Scientist: The target is the copper binding protein CusF from Alphaproteobacteria: MLRIATLLIFLATPLAAHEPGIGPNGGMRVDASPYRVELVPSGTVVNVYVTMDDESAVDTLTMTGTAILLIGGKPVRAPLAPTTPGVLSADTGVEIPADVKGAIQITGADGKTVQAKF

The starting nanobody, numbered sequentially along its chain, is: QVQLQESGGGLVQAGGSLRLSCAASERPVSDYTMGWYRQAPGKEREFVATILQSGITLYADSVKGRFTISRDNAKNTVYLQMNSLKPEDTAVYYCAADEPGGYDGPDYWGQGTQVTVSS

Computed backbone of the complex, before any changes:
């Protein structure tokens, strides 16, 4: 008699839009209420993906910002500007480590500024 | 334009502590990203610590865990608490301020205070 045991594998889904961690674009994602922001370095460019806390789209065309990245033990500052929908980008002119630490400051259309640490 | 004056430097033995102060005038420190930099003889000036307007802090790797930047808006003063000092920390320490929206490093500098760490 063959007995078939069905093993149910419970797959835990990743938690929670508000927890710091790896974001949908592979970078570090953090809260900067009312936004969620994700820092994605690529070569000399850093891309900052911006959504609302509830994951709804943000119009980044009206936003400005600054990235402050610790590269080689030094703060490298670069202006963040809109590049594609939902993204602010800065070219630092220097190669950015994948695990870079730093902060961003972003200012919305209402003139209010938020900051996030990575 | 903000004016910055450092104090609290001096001679200290290795393993000791100092607290540097940066008194600001003309403008509130809360309007700026504030920072500490240092320059040893024959070396380029290097970043030590910064405190953003929000209170977020960033540190150079060489001082992380030993130094603490803080801000007292009521006294219009920024501090650098330096613990577990090493001879390598010997330098002139400068307070600095960045204008909002500035990108080319600090806009305003103090005159510096000497820190000497003896073995």
């Amino acid at each position: 008699m063959l007995r078939i045991a069905t093993l149910l594998i419970f797959l835990a889904t990743p938690l929670a839009a508000h927890e710091p961690g790896i974001g949908p674009n592979g970078g570090m994602r953090v809260d900067a209420s009312p936004y969620r922001v994700e820092l994605v370095p690529s070569g000399t460019v850093v891309n900052v993906y911006v959504t609302m806390d509830d994951e709804s789209a943000v119009d980044t065309l009206t936003m400005t910002g600054t990235a402050i990245l610790l590269i080689g033990g030094k703060p490298v500052r670069a202006p963040l500007a809109p590049t594609t929908p939902g993204v602010l980008s800065a070219d630092t002119g220097v190669e950015i480590p994948a695990d870079v630490k730093g902060a961003i400051q972003i200012t919305g259309a209402d003139g209010k500024t938020v900051q996030a640490k990575f | 334009q903000v004016q910055l004056q450092e104090s609290g430097g001096g001679l200290v033995q290795a393993g000791g502590s100092l607290r540097l102060s940066c008194a600001a005038s003309e403008r509130p420190v809360s309007d700026y990203t504030m920072g500490w930099y240092r320059q040893a003889p024959g070396k380029e000036r290097e970043f030590v610590a910064t405190i953003l307007q929000s209170g977020i802090t960033l540190y150079a790797d060489s001082v992380k865990g030993r130094f603490t930047i803080s801000r007292d808006n009521a006294k219009n003063t920024v501090y650098l608490q330096m613990n577990s000092l090493k001879p390598e920390d010997t330098a002139v320490y400068y307070c600095a301020a960045d204008e909002p929206g500035g990108y080319d490093g600090p806009d305003y500098w103090g005159q510096g205070t000497q820190v000497t760490v003896s073995s």

Colleague: All structures, and all verdicts on whether binding strengthens, weakens or holds, are computed rather than measured.

Scientist: What do p.Leu52Phe and p.Ile56Phe do together in the binder's CDR2?

Colleague: They bring a large predicted loss. Originally, Leu52 rests against target Ile68, and Ile56 against target Gln115, Ala116 and Lys117. The mutant cannot be placed reliably. The rings may be too bulky against these strands, though neither can be blamed separately. The starting design remains our template.

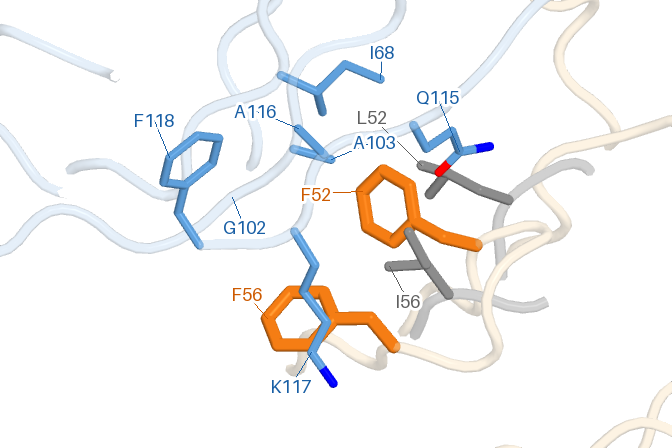
Mutations p.Leu52Phe and p.Ile56Phe near target Ile68, Gln115 and Lys117, with old side chains gray, new ones orange and target residues blue. In every panel, a dashed line is a polar contact in that particular model; a bond that most other predictions lack is treated as absent in the text.

Scientist: And p.Thr57Leu, in the same loop?

Colleague: Predicted affinity falls, so Thr57 stays. Both residues make a backbone hydrogen bond to target Lys117, which leaves the loss unexplained by contacts.

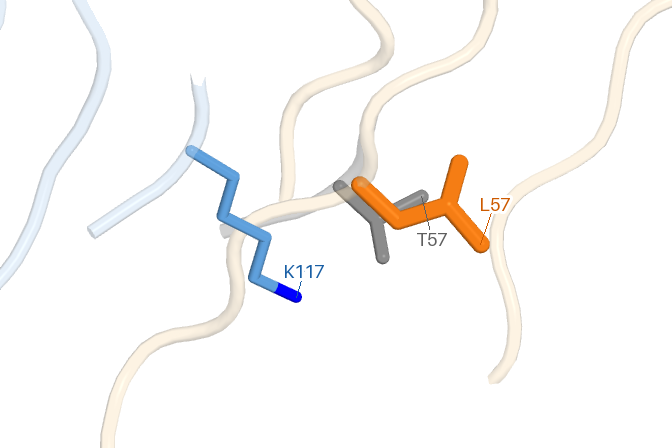
Mutation p.Thr57Leu beside target Lys117.

Scientist: What about combining p.Gln53Arg, p.Thr57Ile and p.Leu58Val in CDR2?

Colleague: That is expected to reduce affinity sharply, and the template stands. In it, Gln53 grazes target Gln105, Thr57 bonds to target Lys117, and Leu58 lies against target Leu70, Gly102 and Lys117. The shorter valine might not reach that patch, but with three mutations and no dependable model of the complex, the cause is uncertain.

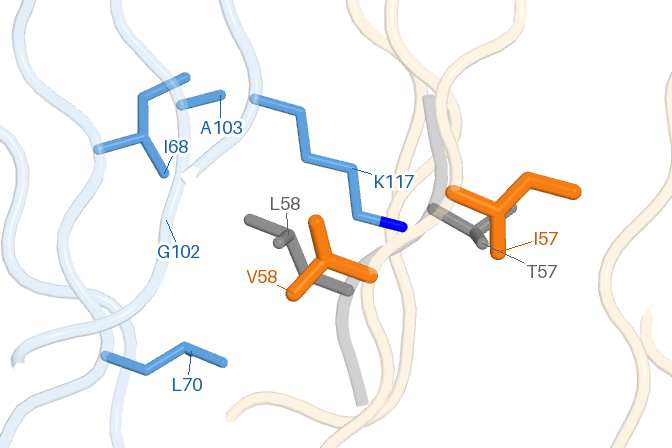
Mutations p.Leu58Val and p.Thr57Ile near target Leu70, Gly102 and Lys117.

Scientist: How does p.Gly102Ser in the binder's CDR3 fare?

Colleague: It gives a predicted gain and becomes the template. The backbone hydrogen bond to target Arg77 is present before and after. Serine is less flexible than glycine and may steady the loop, but no new contact accounts for the gain.

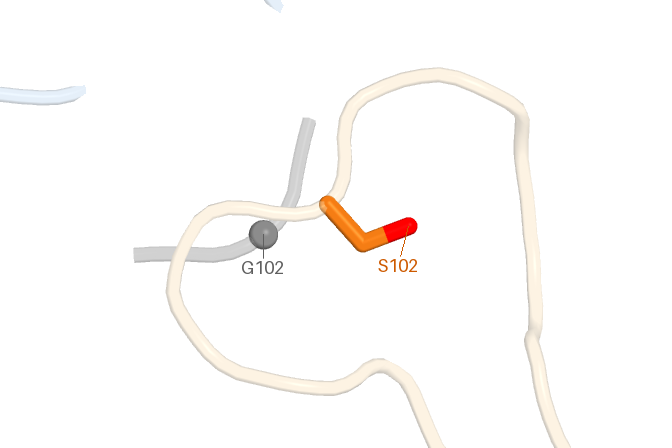
Mutation p.Gly102Ser in the binder.

Scientist: What does p.Gln53Arg do alone on that template?

Colleague: It is expected to reduce affinity and is dropped. Glutamine brushed target Gln105, whereas arginine finds no lasting partner, and binder Leu58 loses its packing against target Lys117. The long, charged side chain may unsettle the way CDR2 sits.

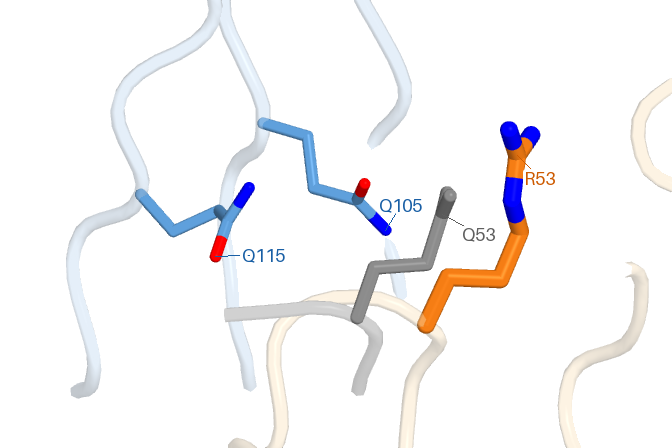
Mutation p.Gln53Arg near target Gln105 and Gln115.

Scientist: And p.Gln53Trp with p.Asp98Glu in CDR3?

Colleague: Predicted affinity falls steeply, so the pair is set aside. Trp53 turns the faint contact with target Gln105 into a hydrogen bond and leans on target Thr113 and Gln115. Glu98 keeps aspartate's packing against target Arg77 and adds a salt bridge, while binder Ser54 gains a backbone hydrogen bond to target Gln115. These extra contacts do not explain the result.

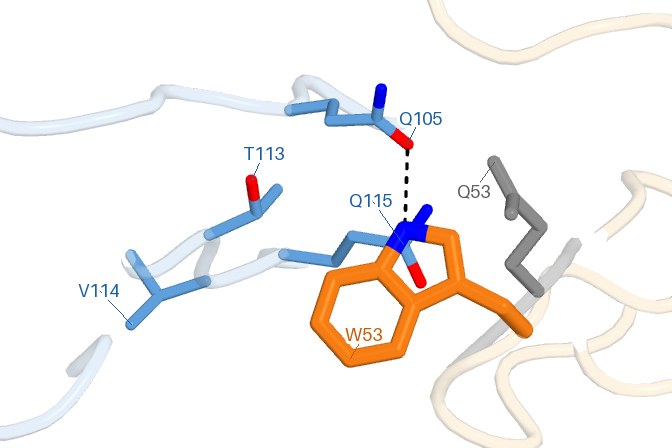
Mutation p.Gln53Trp with target Gln105, Thr113 and Gln115.

Scientist: What happens with p.Tyr103Trp in CDR3?

Colleague: There is a predicted loss, and tyrosine stays. Either ring lies against target Arg77, Ala78 and Pro79, and binder Ser54 again gains its backbone bond to target Gln115. The larger ring reaches no new partner and may fit this patch less comfortably.

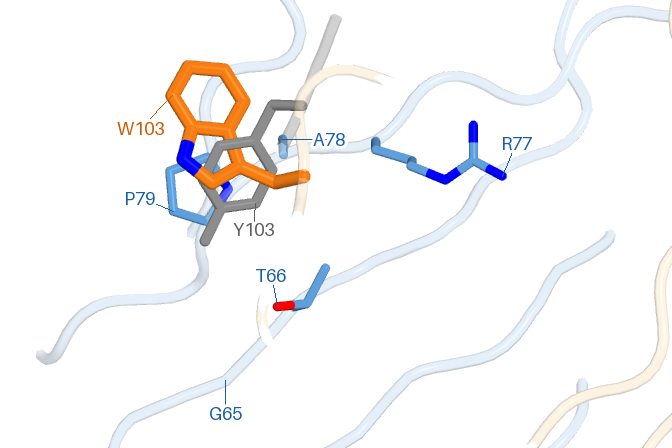
Mutation p.Tyr103Trp beside target Arg77, Ala78 and Pro79.

Scientist: How about p.Ser54Asn and p.Ile56Trp in CDR2?

Colleague: The predicted loss is large, leaving the template unchanged. Ser54 was touching target Gln115, and Ile56 was nestled against target Ala103, Gln115, Ala116 and Lys117. No trustworthy binding arrangement emerges for the mutant. Both mutants with a ring at binder position 56 suggest crowding, although each carries another mutation.

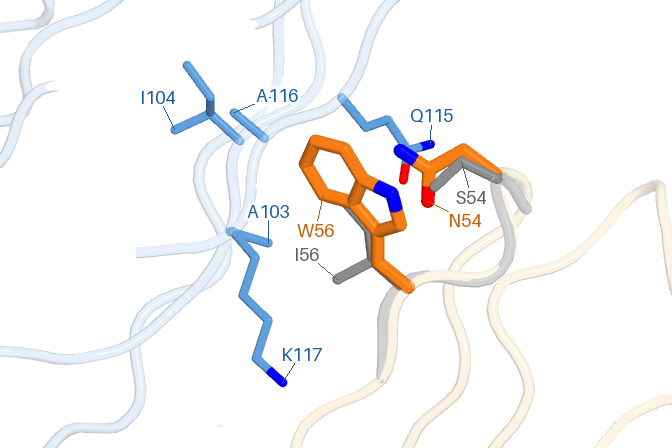
Mutations p.Ile56Trp and p.Ser54Asn, overlaid on the template's pose, near target Ala103, Gln115 and Lys117.

Scientist: What of p.Ser54Leu with p.Tyr103Val?

Colleague: Predicted affinity rises, and both enter the template. Leu54 extends serine's packing on target Gln115 to target Val114 and adds a backbone hydrogen bond to that Gln115. Val103 covers target Arg77, Ala78 and Pro79 as tyrosine did, and binder Tyr37 gains a hydrogen bond to that arginine. Leucine may offer more nonpolar surface while valine does its job with less bulk, but their contributions cannot be separated.

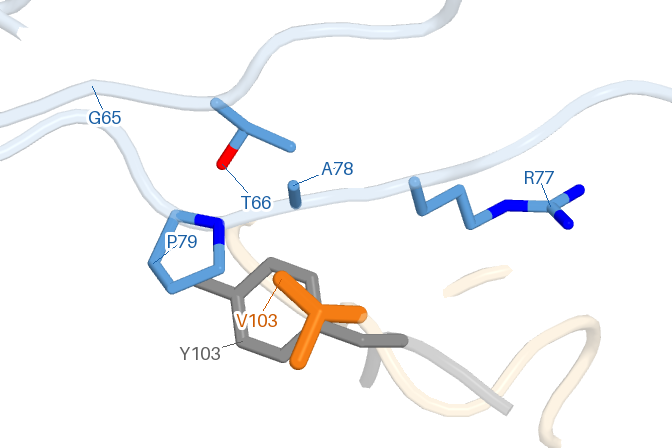
Mutation p.Tyr103Val beside target Arg77, Ala78 and Pro79.

Scientist: And p.Leu58Asn with p.Val103Pro?

Colleague: They are expected to reduce affinity greatly, and neither is kept. Leu58 was contacting target Gly102 and Lys117, and Val103 the target stretch from Arg77 to Pro79. The mutant's position on CusF is unresolved. Polar asparagine could spoil the packing, or proline could distort CDR3.

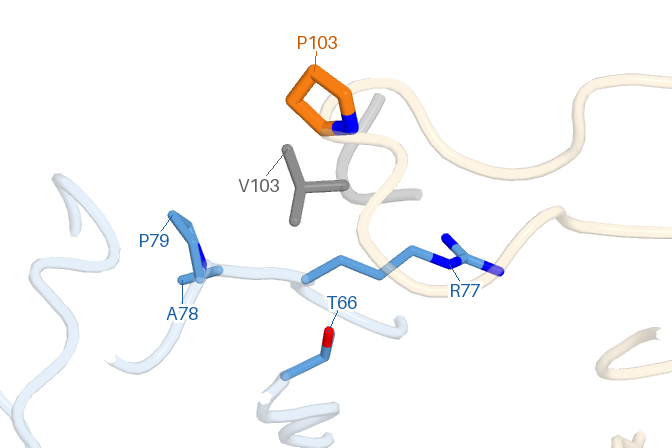
Mutation p.Val103Pro, overlaid on the template's pose, near target Arg77, Ala78 and Pro79.

Scientist: What follows from p.Leu52Ser in CDR2 and p.Gly105Leu in CDR3?

Colleague: A large predicted loss, so the template holds. Leu52 was seated against target Ile68 and Gln115, while binder Gly105 only skimmed target Arg77. The mutant yields no reliable complex. Serine gives up nonpolar surface and leucine adds bulk where there was no side chain, and either might be responsible.

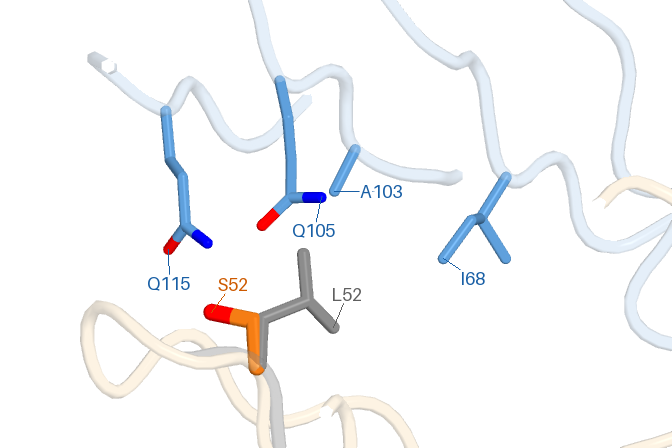
Mutation p.Leu52Ser, overlaid on the template's pose, near target Ile68 and Gln115.

Scientist: How do p.Val103Tyr and p.Pro106Leu fare in CDR3?

Colleague: Predicted affinity drops sharply, and both are discarded. Of valine's target partners, Arg77, Ala78 and Pro79, tyrosine retains only Pro79. Leu106 presses on target Arg77, which proline scarcely reached, and binder Asp98 gains packing there too. Losing proline's rigidity while enlarging residue 103 may reshape the loop.

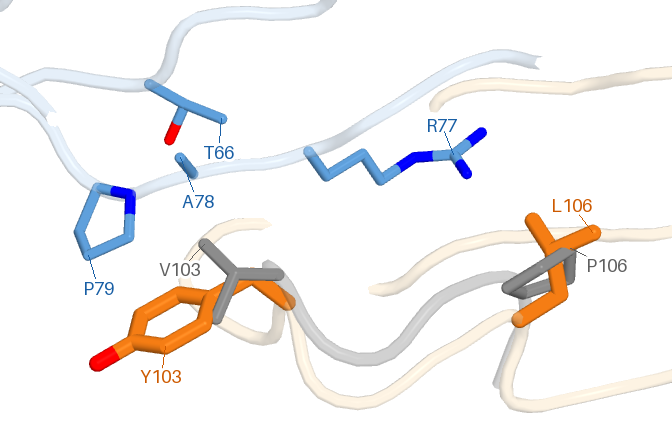
Mutations p.Val103Tyr and p.Pro106Leu near target Arg77, Ala78 and Pro79.

Scientist: What about one mutation in each CDR: p.Thr33Leu, p.Ile56Glu and p.Ser102Tyr?

Colleague: The result is a large predicted loss, and none carries forward. Leu33 brushes target Ile68, as threonine did, and also Arg77. Glu56 keeps target Gln115 and Lys117 but loses Ala116. Tyr102 settles on target Pro79 in place of serine's faint contacts with Thr66 and Arg77.

Elsewhere, binder Gln53 gains hydrogen bonds to target Gln105, and binder Leu58 reaches target Ile68. However, binder Tyr37 loses its bond to target Arg77, and binder Leu52 leaves target Gln115. A charge at the packing site of Ile56 is one plausible cost.

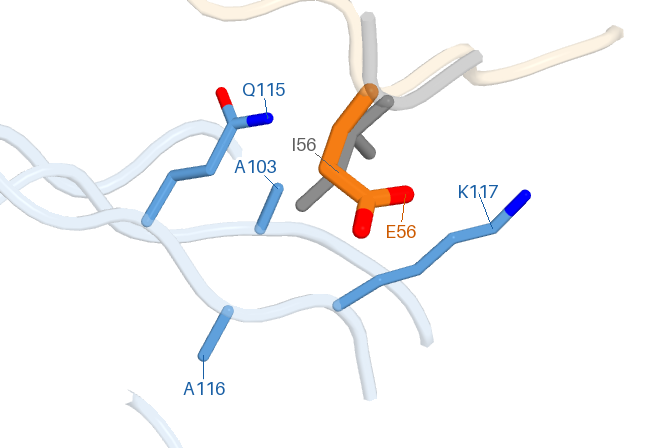
Mutation p.Ile56Glu with target Gln115, Ala116 and Lys117.

Scientist: And p.Gln53Asn in CDR2, with p.Asp104Glu and p.Asp107Lys in CDR3?

Colleague: This mutant is expected to enhance affinity and becomes the template. Where glutamine grazed target Gln105 and Gln115, the shorter Asn53 hydrogen bonds to Gln115. Glu104 just reaches target Arg77, whereas aspartate had no stable partner, and residue 107 has none before or after. Binder Gly101 gains a backbone hydrogen bond to target Thr66, while binder Leu52 loses target Ile68. The new bonds may help, but the credit belongs to the trio.

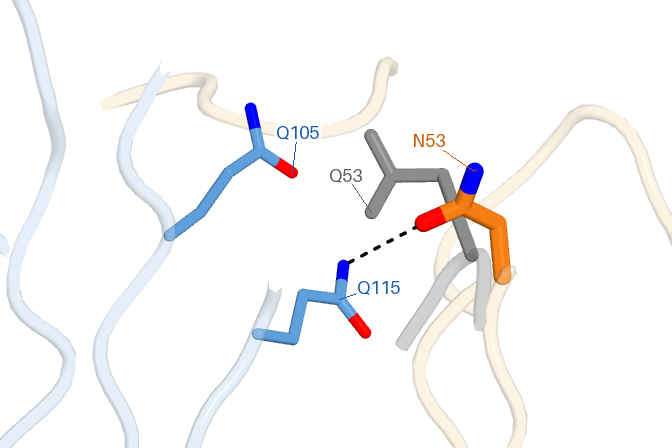
Mutation p.Gln53Asn near target Gln105 and Gln115.

Scientist: What does p.Tyr59Arg in CDR2 do alongside p.Asp98Glu?

Colleague: Predicted affinity rises, and the template takes both. Residue 59 still only skims target Leu70, and residue 98 keeps its salt bridge with target Arg77, so the contacts offer no explanation. Glu98 also appeared in the losing mutant with Trp53, which suggests that its companions matter.

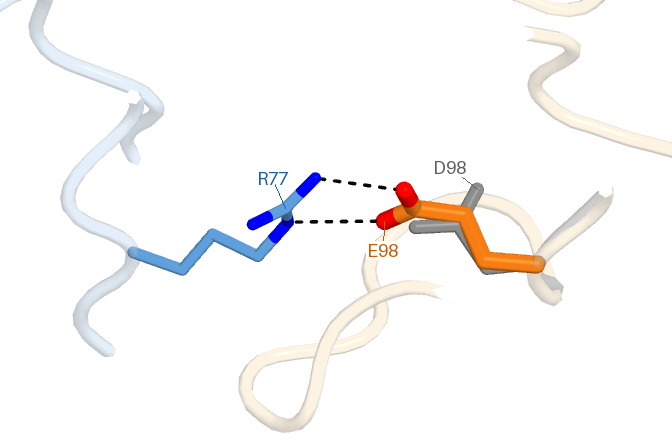
Mutation p.Asp98Glu beside target Arg77.

Scientist: How about p.Leu58Phe in CDR2?

Colleague: It causes a large predicted loss by itself, so leucine stays. Leucine lies against target Gly102 and Lys117, while phenylalanine instead meets target Ile68, Leu70 and Ala103. Those are nonpolar partners, so shape and placement seem to matter here beyond hydrophobicity.

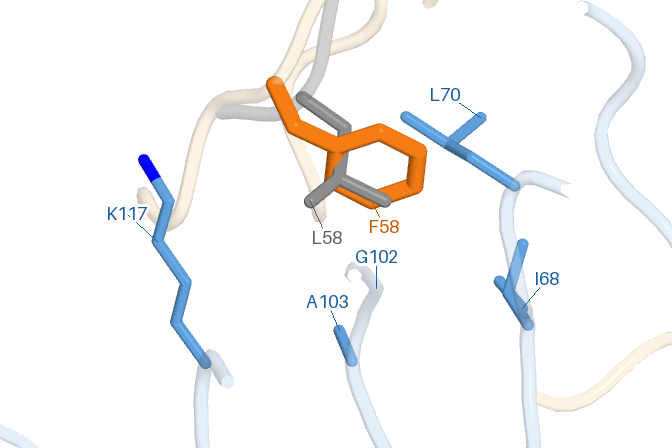
Mutation p.Leu58Phe among target Ile68, Leu70, Gly102, Ala103 and Lys117.

Scientist: And p.Val103Tyr, p.Pro106Leu and p.Lys107Ala together in CDR3?

Colleague: Predicted affinity falls a long way, and the template is retained. Tyr103 touches target Ala78 and Pro79 as valine did, Leu106 loses proline's faint contact with target Arg77, and residue 107 still lacks a steady partner. Binder Leu52, Leu54 and Leu58 gain packing on target Ile68, Thr113 and Leu70, respectively. The contacts hardly explain so large a loss, though the Tyr103 and Leu106 pairing has now fared badly on two templates.

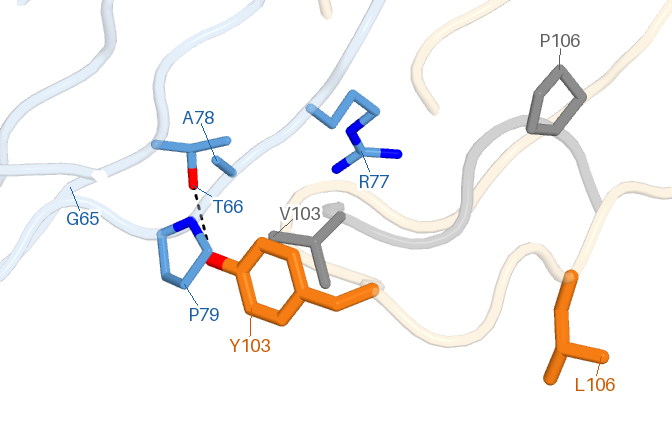
Mutations p.Val103Tyr and p.Pro106Leu with target Thr66, Arg77, Ala78 and Pro79.

Scientist: Which design is best overall?

Colleague: The current template, with a large predicted gain over the start: QVQLQESGGGLVQAGGSLRLSCAASERPVSDYTMGWYRQAPGKEREFVATILNLGITLRADSVKGRFTISRDNAKNTVYLQMNSLKPEDTAVYYCAAEEPGSVEGPKYWGQGTQVTVSS

It carries p.Gln53Asn, p.Ser54Leu, p.Tyr59Arg, p.Asp98Glu, p.Gly102Ser, p.Tyr103Val, p.Asp104Glu and p.Asp107Lys, and its interface is modelled with confidence.

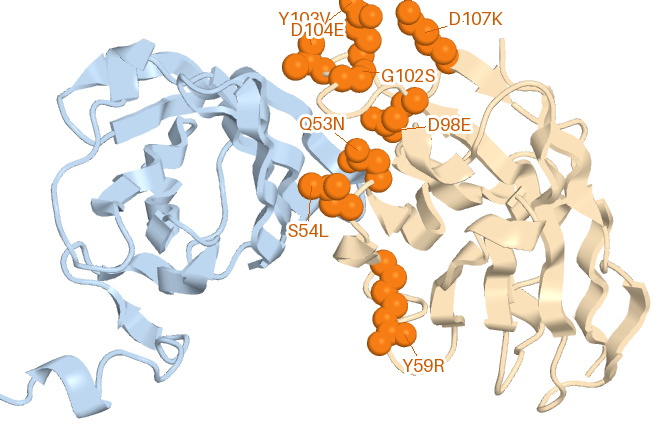
The whole final complex, with the target pale blue, the binder pale orange and side chains that differ from the start as orange spheres.

Scientist: So what does CusF want from a binder?

Colleague: The predictions favor aliphatic CDR2 side chains against the target's strands: Leu52 and Leu54 on target Gln115, Ile56 along target Gln115 to Lys117, and Leu58 on target Gly102 and Lys117. Framework Phe47 covers target Leu70 and Pro75. Hydrogen bonds join the short amide of Asn53 to target Gln115 and, through the backbone, Thr57 to target Lys117.

In CDR3, they favor an acidic residue at 98 facing target Arg77, a backbone bond from Gly101 to target Thr66, serine over glycine at 102, and compact Val103 on target Ala78 and Pro79. Of the retained mutations, only p.Gly102Ser shows its benefit alone.

The clearest things to avoid in the binder are Phe58, Arg53, Leu57 and Trp103, each a predicted loss by itself. Combined mutants also argue, less directly, against replacing Leu52 or Pro106 and against a ring or negative charge at 56. Overall, the predictions favor well-fitted side chains of moderate size over bulky ones that merely add contacts.